# Substitutions in a minibinder against an Archaeoglobaceae hydrolase family protein

The target is a gamma-glutamyl-gamma-aminobutyrate hydrolase family protein from Archaeoglobaceae.

Target sequence: MIIAAIKNHPAEGLGYLEEIFSKEGVEFYYVEAYSNPKIADFDALVILGGPMGVYEAEKYPFLKWEMELVRKMYRDKPVFGICLGAQLIAAALGARVYPYIREVGWRKVRRIADVPLPEEIEVFQWHGDTFDLPENARLIYEGEEVRNQCFIVDKAFAMQFHIEMTFELIEKWVSREKTLSEDEKRKIIEESREKIKAHNELCKKFVEFFFTL

Starting minibinder, 66 residues: GLEGFDFEALDDLDLDDEEEMSAYFKEQFEKYDVDDMDFMEILMYLNERRGLSSEQAQKIYEIYEQ

Folding the sequences together gives this model.
């Protein structure tokens, strides 16, 4: 199995997914969307996060290219979308994406579909945009403040939250974030020490589920 | 923010001279308090005007990340 991982910003790679893929003998390569992207043969697609909004596609034309790619392939090959990647999947399939409640840090989300994933989970959030569900989407997880957290349409599996985080990535993102107070930064880091191990085990379950599509 | 940033100066920057490139970007990133969106705007300008390899983009990002 070969995974093409679309990278929308140098700061946002596969994270913990890289460890999972390596341990399971899954090949992957990055496609840097911001650097004249070229995509080769692949069996599955991962679309990673980034600081852009989908509605900025005129300024960032590679977002249009990604949405077109999703439209061409999501029924035939699995697509795993994270944060911006989930929003791109939603938009590619006709749903609105728009600014909404900002979520930064750990949040609880609840499973509402009959799939082999845990019922209640804590996930790492870092976003300010949300999406409506595409037509024929099955909502898998809902949140308290931001309802649409994870959905499936055909072979596309999309989640607003950053399932791929490692503790080191969280530290880096928090340390560079200028809009957080020192107390907010400290709280996120302390929660992450407690929760990241379970979150990484959850990431494994999400990948196992993704491979069944 | 990039208010007042001289994008045209990027047209003449020697991207193959790592010392010149690093010194230039370190100064500019600090002067304009460049954030992730600002960084992407600079990167996209460079790529559109001059073409960037993945290696070049990564080197500029490493300067920014510091």
């Amino acid at each position: 199995m070969i995974i093409a991982a679309i990278k929308n910003h140098p700061a946002e790679g596969l994270g913990y997914l890289e460890e999972i893929f390596s341990k399971e003998g899954v090949e992957f390569y990055y496609v840097e969307a911001y650097s004249n992207p070229k995509i080769a043969d692949f069996d599955a697609l991962v679309i990673l996060g980034g600081p852009m909004g989908v509605y900025e596609a005129e300024k960032y034309p590679f977002l249009k290219w990604e949405m077109e790619l999703v439209r061409k392939m999501y029924r035939d090959k699995p697509v795993f979308g994270i944060c911006l990647g989930a929003q791109l999947i939603a938009a590619a399939l006709g749903a609105r994406v728009y600014p909404y409640i900002r979520e930064v840090g750990w949040r609880k989300v609840r499973r509402i579909a009959d799939v082999p994933l845990p019922e209640e989970i804590e996930v790492f959030q870092w976003h300010g945009d949300t999406f409506d569900l595409p037509e024929n989407a099955r909502l898998i997880y809902e949140g308290e403040e931001v309802r649409n957290q994870c959905f499936i349409v055909d072979k596309a599996f999309a989640m607003q939250f950053h399932i791929e985080m490692t503790f080191e990535l969280i530290e880096k993102w928090v340390s560079r974030e200028k809009t957080l107070s020192e107390d907010e930064k400290r709280k996120i880091i302390e929660e992450s020490r407690e929760k990241i191990k379970a979150h990484n085990e959850l990431c494994k379950k999400f990948v196992e589920f993704f491979f069944t599509l | 923010g990039l208010e007042g940033f001289d994008f045209e100066a990027l047209d003449d920057l020697d991207l193959d001279d790592e010392e010149e490139m690093s010194a230039y970007f370190k100064e500019q990133f600090e002067k304009y308090d460049v954030d992730d969106m600002d960084f992407m705007e600079i990167l996209m300008y460079l790529n559109e005007r001059r073409g960037l390899s993945s290696e070049q983009a990564q080197k500029i990002y490493e300067i920014y990340e510091q």

The site consists largely of target loops. His9, Pro10, Ala11, Tyr34, Pro51, Met52 and Tyr60 offer packing surfaces, Ser35 and Asn36 offer hydrogen bonds, and Glu32, Glu56, Lys59, Lys172, Arg176 and Lys178 supply charges. The binder meets them with helices 3 and 4 and the adjoining loops.

All structures and effects reported here come from computational prediction, not measurement. Each mutant is made from, and compared with, the best design so far, called the template.

## 1. Asp36→Ala

Per the model, Asp36→Ala probably leaves recognition of the target intact. In binder helix 3, Asp36 lies against target His9 and Pro51 and forms a salt bridge with target Arg176. Alanine gives up the bridge but keeps the Pro51 contact and makes a backbone hydrogen bond to His9, suggesting that the bridge is dispensable. The template is unchanged.

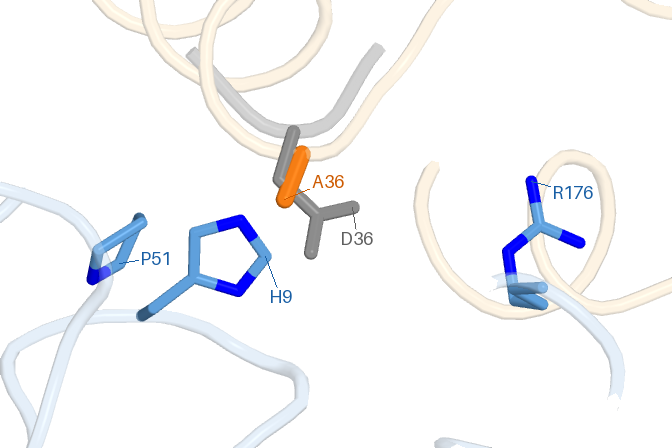
Asp36→Ala, with the old side chain gray, the new one orange, and target His9, Pro51 and Arg176 blue. Each close-up shows one of several predicted models, with close polar atoms joined by dashes; only those that persist from model to model count as bonds in the text.

## 2. Tyr61→Trp

For Tyr61→Trp, the predicted verdict is neutral for binding. Tyr61, in binder helix 4, rests on target His9, Pro10 and Ala11. The larger indole keeps these contacts and also reaches target Arg176, without evident benefit. The template keeps tyrosine.

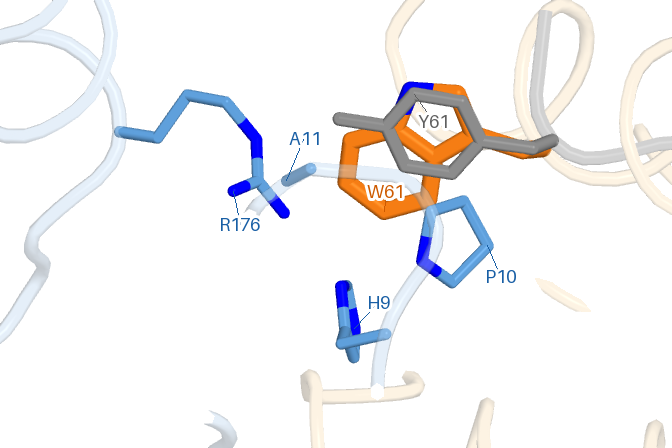
Tyr61→Trp beside target His9, Pro10, Ala11 and Arg176.

## 3. Asn47→Gln

If Asn47→Gln were made, predicted binding would be about the same. Lengthening this helix 3 amide exchanges a hydrogen bond to target Asn36 for packing against target Ser35, apparently an even trade. The substitution is not kept.

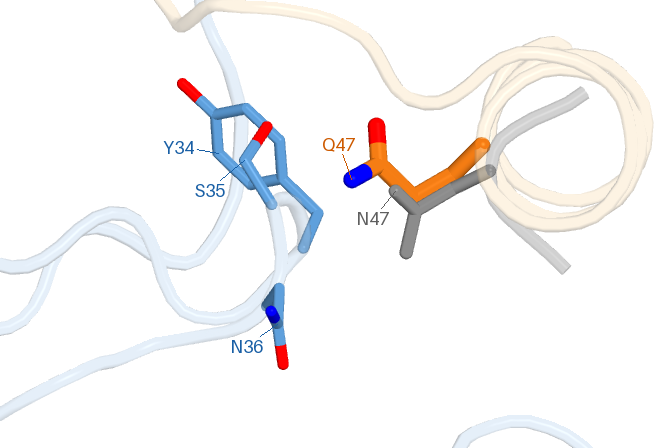
Asn47→Gln beside target Tyr34, Ser35 and Asn36.

## 4. Asp36→Tyr

Asp36→Tyr can be regarded as a neutral substitution for modelled binding. Tyrosine retains packing against target His9 and Pro51, adds target Ala11 and a backbone hydrogen bond to His9, and loses the bridge to target Arg176. The position thus appears to tolerate both small and bulky uncharged residues. Aspartate stays.

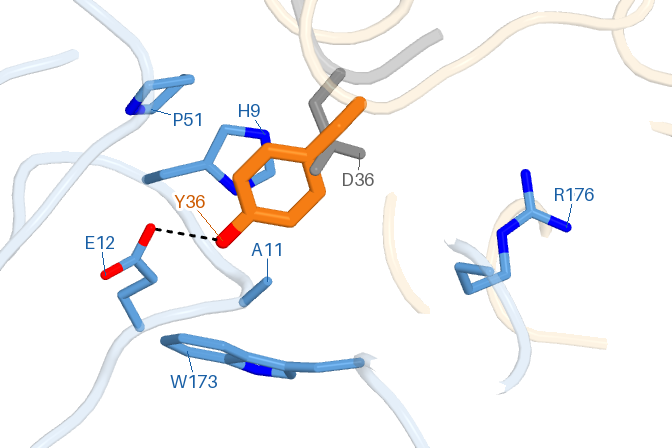
Asp36→Tyr among target His9, Ala11, Glu12, Pro51, Trp173 and Arg176.

## 5. Met37→Lys and Met40→Ala

According to the prediction, the mutant with Met37→Lys and Met40→Ala binds better than the template. In helix 3, Met37 contacts target Pro51, Met52 and Tyr60, whereas lysine keeps Pro51 and pairs its charge with target Glu56. Met40 contacts target His9, Tyr34 and Tyr60, whereas alanine only grazes the surface.

Nearby, binder Asn47 shifts its hydrogen bonding to the backbone of target Ser35 and Asn36, while binder Met44 loses target Tyr34 and binder Leu52 loses its backbone bond to Ser35. The new salt bridge, relief of crowding, or both could account for the gain. This mutant becomes the template.

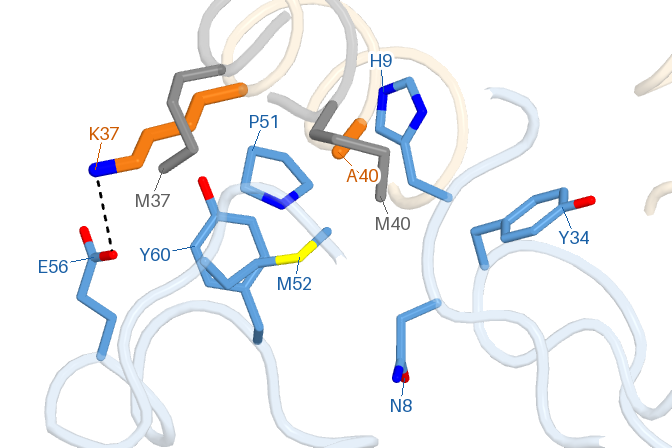
Met37→Lys and Met40→Ala with target His9, Tyr34, Pro51, Met52, Glu56 and Tyr60.

## 6. Leu43→Ile

Per the model, Leu43→Ile probably impairs recognition severely. From helix 3, leucine spans target Pro10 and Tyr34. Isoleucine reaches only Tyr34, and binder Asn47 loses its bond to the backbone of target Asn36. Since the two side chains are isomers, the position of the branch seems to matter more than hydrophobicity. The template keeps leucine.

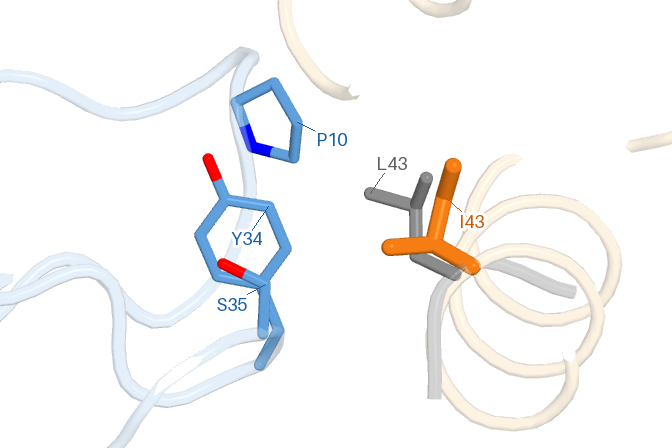
Leu43→Ile beside target Pro10, Tyr34 and Ser35.

## 7. Asp36→Glu

For Asp36→Glu, the computed verdict is destabilizing for binding. Glutamate preserves the contacts with target His9, Pro51 and Arg176 and adds a hydrogen bond to His9. Arg176 loses a hydrogen bond to binder Tyr64 and gains a backbone one with binder Glu65. Size alone is an unlikely cause, since an earlier template tolerates tyrosine, but the longer acid may disturb the arrangement around Arg176. Aspartate stays.

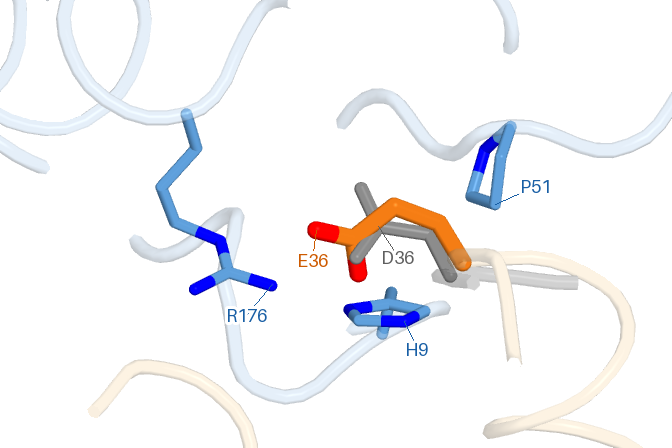
Asp36→Glu beside target His9, Pro51 and Arg176.

## 8. Asn47→Leu

If Asn47→Leu were made, binding would be expected to improve. Leucine cannot make asparagine's hydrogen bonds to the target backbone, but packs across target Tyr34, Ser35 and Asn36. Binder Leu52 gains a backbone bond to Asn36, and binder Asp33 settles against target Lys178. Broader packing plausibly outweighs the lost polar contacts. Leu47 enters the template.

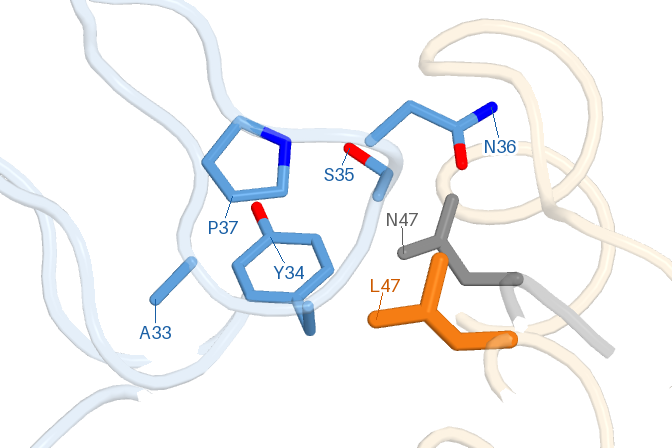
Asn47→Leu along target Ala33, Tyr34, Ser35, Asn36 and Pro37.

## 9. Ala40→Met

Ala40→Met amounts to a large downgrade in predicted binding. Where alanine hardly meets the target, the restored methionine contacts target His9, Pro51, Met52, Tyr60 and Phe62. Although new contacts also form elsewhere, binder Asp36 loses its hold on His9, and binder Leu43 loses target Tyr34. Bulk here probably displaces neighboring interactions, which supports a role for alanine in mutant 5. The template keeps Ala40.

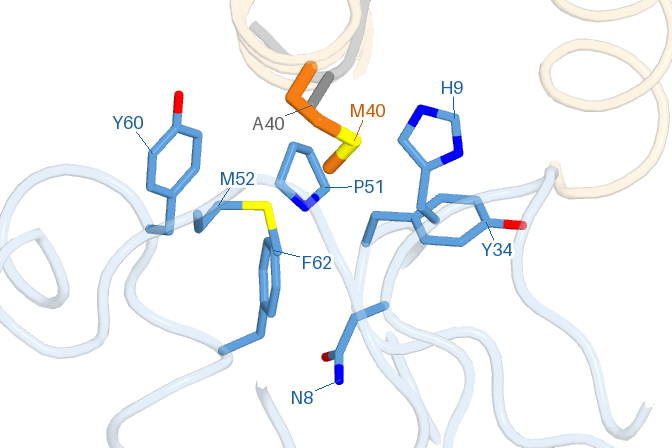
Ala40→Met among target His9, Tyr34, Pro51, Met52, Tyr60 and Phe62.

## 10. Lys37→Gln and Leu47→Gln

According to the prediction, the mutant with Lys37→Gln and Leu47→Gln binds about as well as the template. Gln37 loses the salt bridge to target Glu56 and makes little contact. Gln47 preserves packing on target Tyr34, Ser35 and Asn36 and adds hydrogen bonds to Asn36. A loss and a gain may cancel, or both may be minor. Neither substitution is kept.

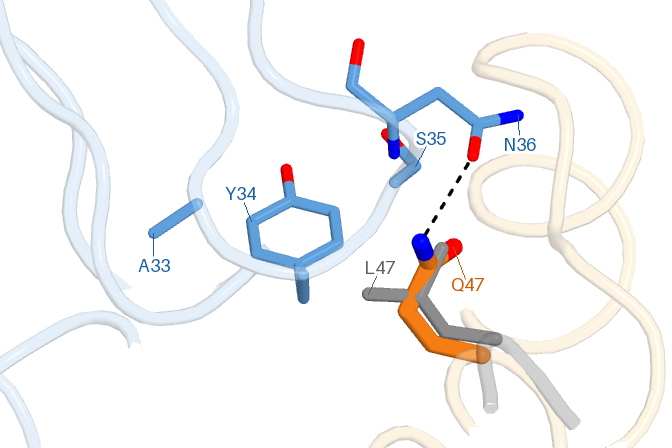
Leu47→Gln along target Ala33, Tyr34, Ser35 and Asn36.

## 11. Ala40→Asn and Leu47→Ile

Per the model, Ala40→Asn with Leu47→Ile probably impairs recognition severely. Asn40 hydrogen-bonds to target His9 and touches target Pro51, while Ile47 retains only target Tyr34. Binder Asp36 again loses His9, and binder Lys37 loses its bridge to target Glu56. The resemblance to mutant 9 suggests crowding at position 40, but reduced packing at 47 may also contribute. The template is unchanged.

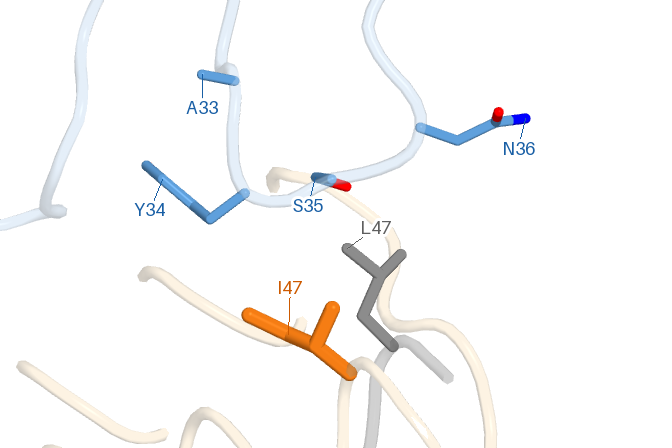
Leu47→Ile along target Ala33, Tyr34, Ser35 and Asn36.

## 12. Gly51→Leu

For Gly51→Leu, the predicted verdict is strongly destabilizing for binding. Gly51 sits in the binder loop between helices 3 and 4 and only brushes target Asn36. The mutant cannot be placed reliably on the target, so its contacts offer no explanation. Glycine may permit a turn that leucine disfavors, and it stays in the template.

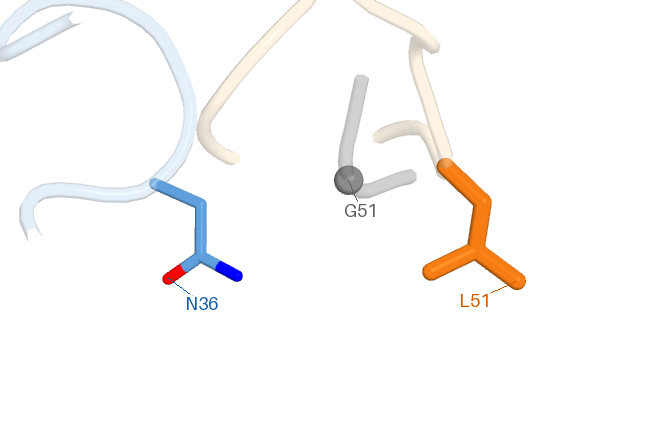
Gly51→Leu near target Asn36.

## 13. Tyr61→Phe

If Tyr61→Phe were made, modelled binding would probably improve. Both rings rest on target Pro10 and Ala11, so the contacts do not explain the difference. Removing the hydroxyl may spare the cost of holding a polar group against this nonpolar patch. Phe61 enters the template.

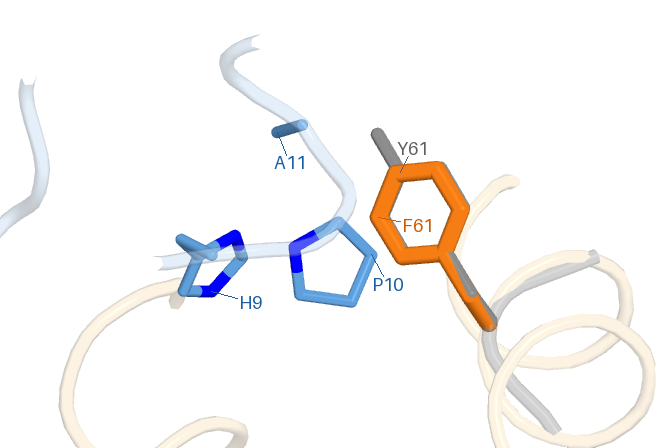
Tyr61→Phe beside target His9, Pro10 and Ala11.

## 14. Ser53→Thr and Ser54→Ala

Together, Ser53→Thr and Ser54→Ala represent a downgrade in predicted binding. Loop position 53 scarcely reaches the target with either residue. In helix 4, Ala54 replaces serine's hydrogen bond to target Glu32 with simple packing. That loss or the branched threonine's effect on the loop could be responsible. Neither substitution is kept here.

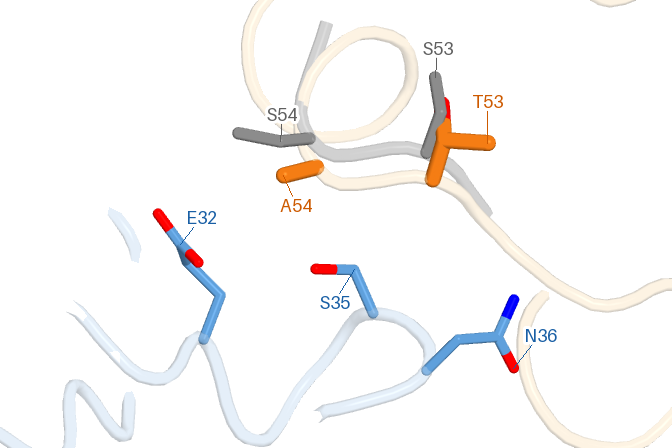
Ser53→Thr and Ser54→Ala near target Glu32, Ser35 and Asn36.

## 15. Met44→Ala, Leu47→Asn and Ser54→Ala

According to the prediction, the mutant with Met44→Ala, Leu47→Asn and Ser54→Ala binds better than the template. In helix 3, Ala44 keeps target Tyr60 but releases target Phe62, and Asn47 trades packing for a hydrogen bond to target Asn36. Ala54 again packs against target Glu32, now with a backbone bond to target Ser35. Binder Glu41 gains packing on target Lys59, while binder Leu52 loses its backbone bond to Asn36.

Asparagine trails leucine in mutant 8, and Ala54 belongs to an unfavorable pair in mutant 14. A smaller residue 44 may let them seat differently, but no mutant isolates that effect. All three enter the template.

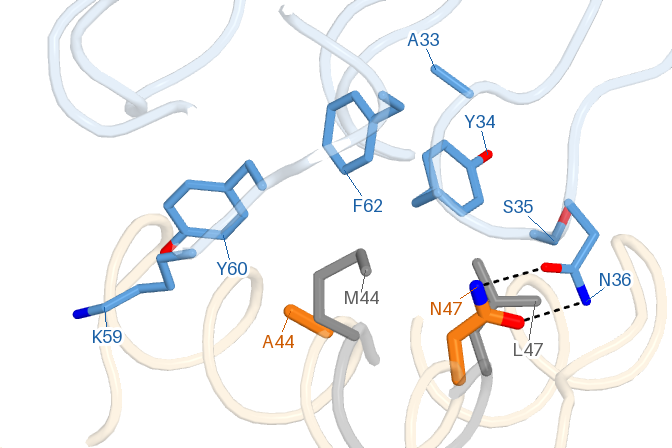
Met44→Ala and Leu47→Asn with target Tyr34, Ser35, Asn36, Lys59, Tyr60 and Phe62.

## 16. Lys37→Phe

Per the model, Lys37→Phe probably impairs recognition. Phenylalanine keeps contact with target Pro51 but cannot pair with target Glu56, and new backbone bonds from binder Asp33 and Val34 to target Lys178 apparently do not compensate. Because mutant 10 loses the same bridge without net cost, ring bulk may matter alongside charge. Lysine stays.

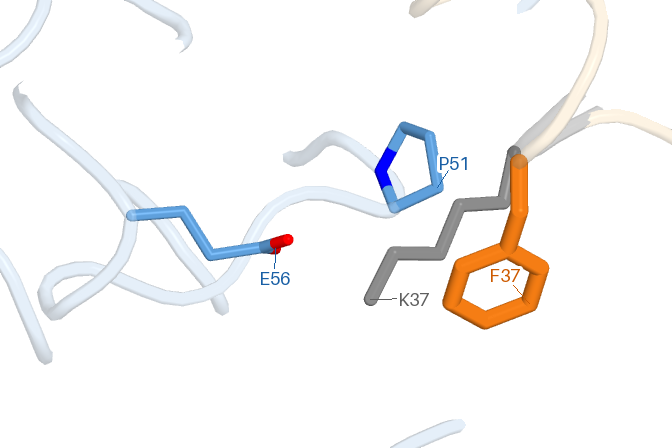
Lys37→Phe beside target Pro51 and Glu56.

## 17. Val34→Trp

For Val34→Trp, the computed verdict is destabilizing for binding. Either residue at this binder loop position only skims target Lys178, so the contacts leave the result unexplained. The template keeps valine.

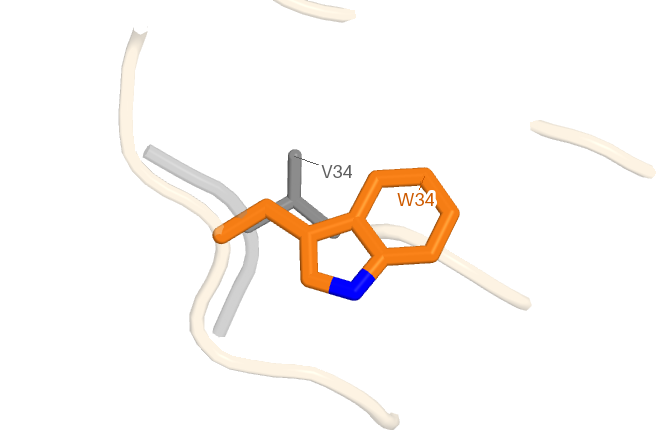
Val34→Trp, with no target residue close enough to be drawn.

## The final design and what the target favors

The best design is mutant 15, which differs from the start by Met37→Lys, Met40→Ala, Met44→Ala, Ser54→Ala and Tyr61→Phe. It is predicted to bind far better than the starting design, with a confidently modelled interface.

Final sequence: GLEGFDFEALDDLDLDDEEEMSAYFKEQFEKYDVDDKDFAEILAYLNERRGLSAEQAQKIFEIYEQ

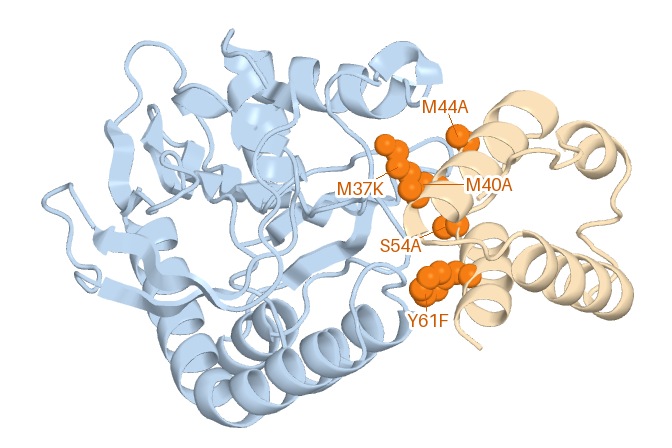
The final complex, with the target pale blue, the binder pale orange, and side chains that differ from the start as orange spheres.

The predictions favor a helix 3 that presents small side chains to target Tyr60: alanine at binder position 40 and, less certainly, at 44. Hydrophobic binder residues cover the neighboring loops, with Phe39 on target Pro10, Leu43 across target Pro10 and Tyr34, and Ala57 on Tyr34. At binder position 61, phenylalanine is preferred to tyrosine against target Pro10 and Ala11. Position 47 can pack through leucine or hydrogen-bond through asparagine, and its preference, like that for Ala54, appears to depend on its neighbors.

Complementary charges complete the modelled interface. Binder Lys37 pairs with target Glu56, and binder Asp36 with target Arg176, though the latter bridge appears dispensable in the starting design. Binder Asp33, Glu41 and Glu65, none tested by substitution, pair with target Lys178, Lys59, and Lys172 plus Arg176, respectively.

The predictions disfavor larger residues at binder position 40, isoleucine at 43 and leucine in place of Gly51 most strongly, followed by glutamate at 36, phenylalanine at 37 and tryptophan at 34. Overall, they favor side chains that fit without displacing their neighbors over those that merely touch more of the target.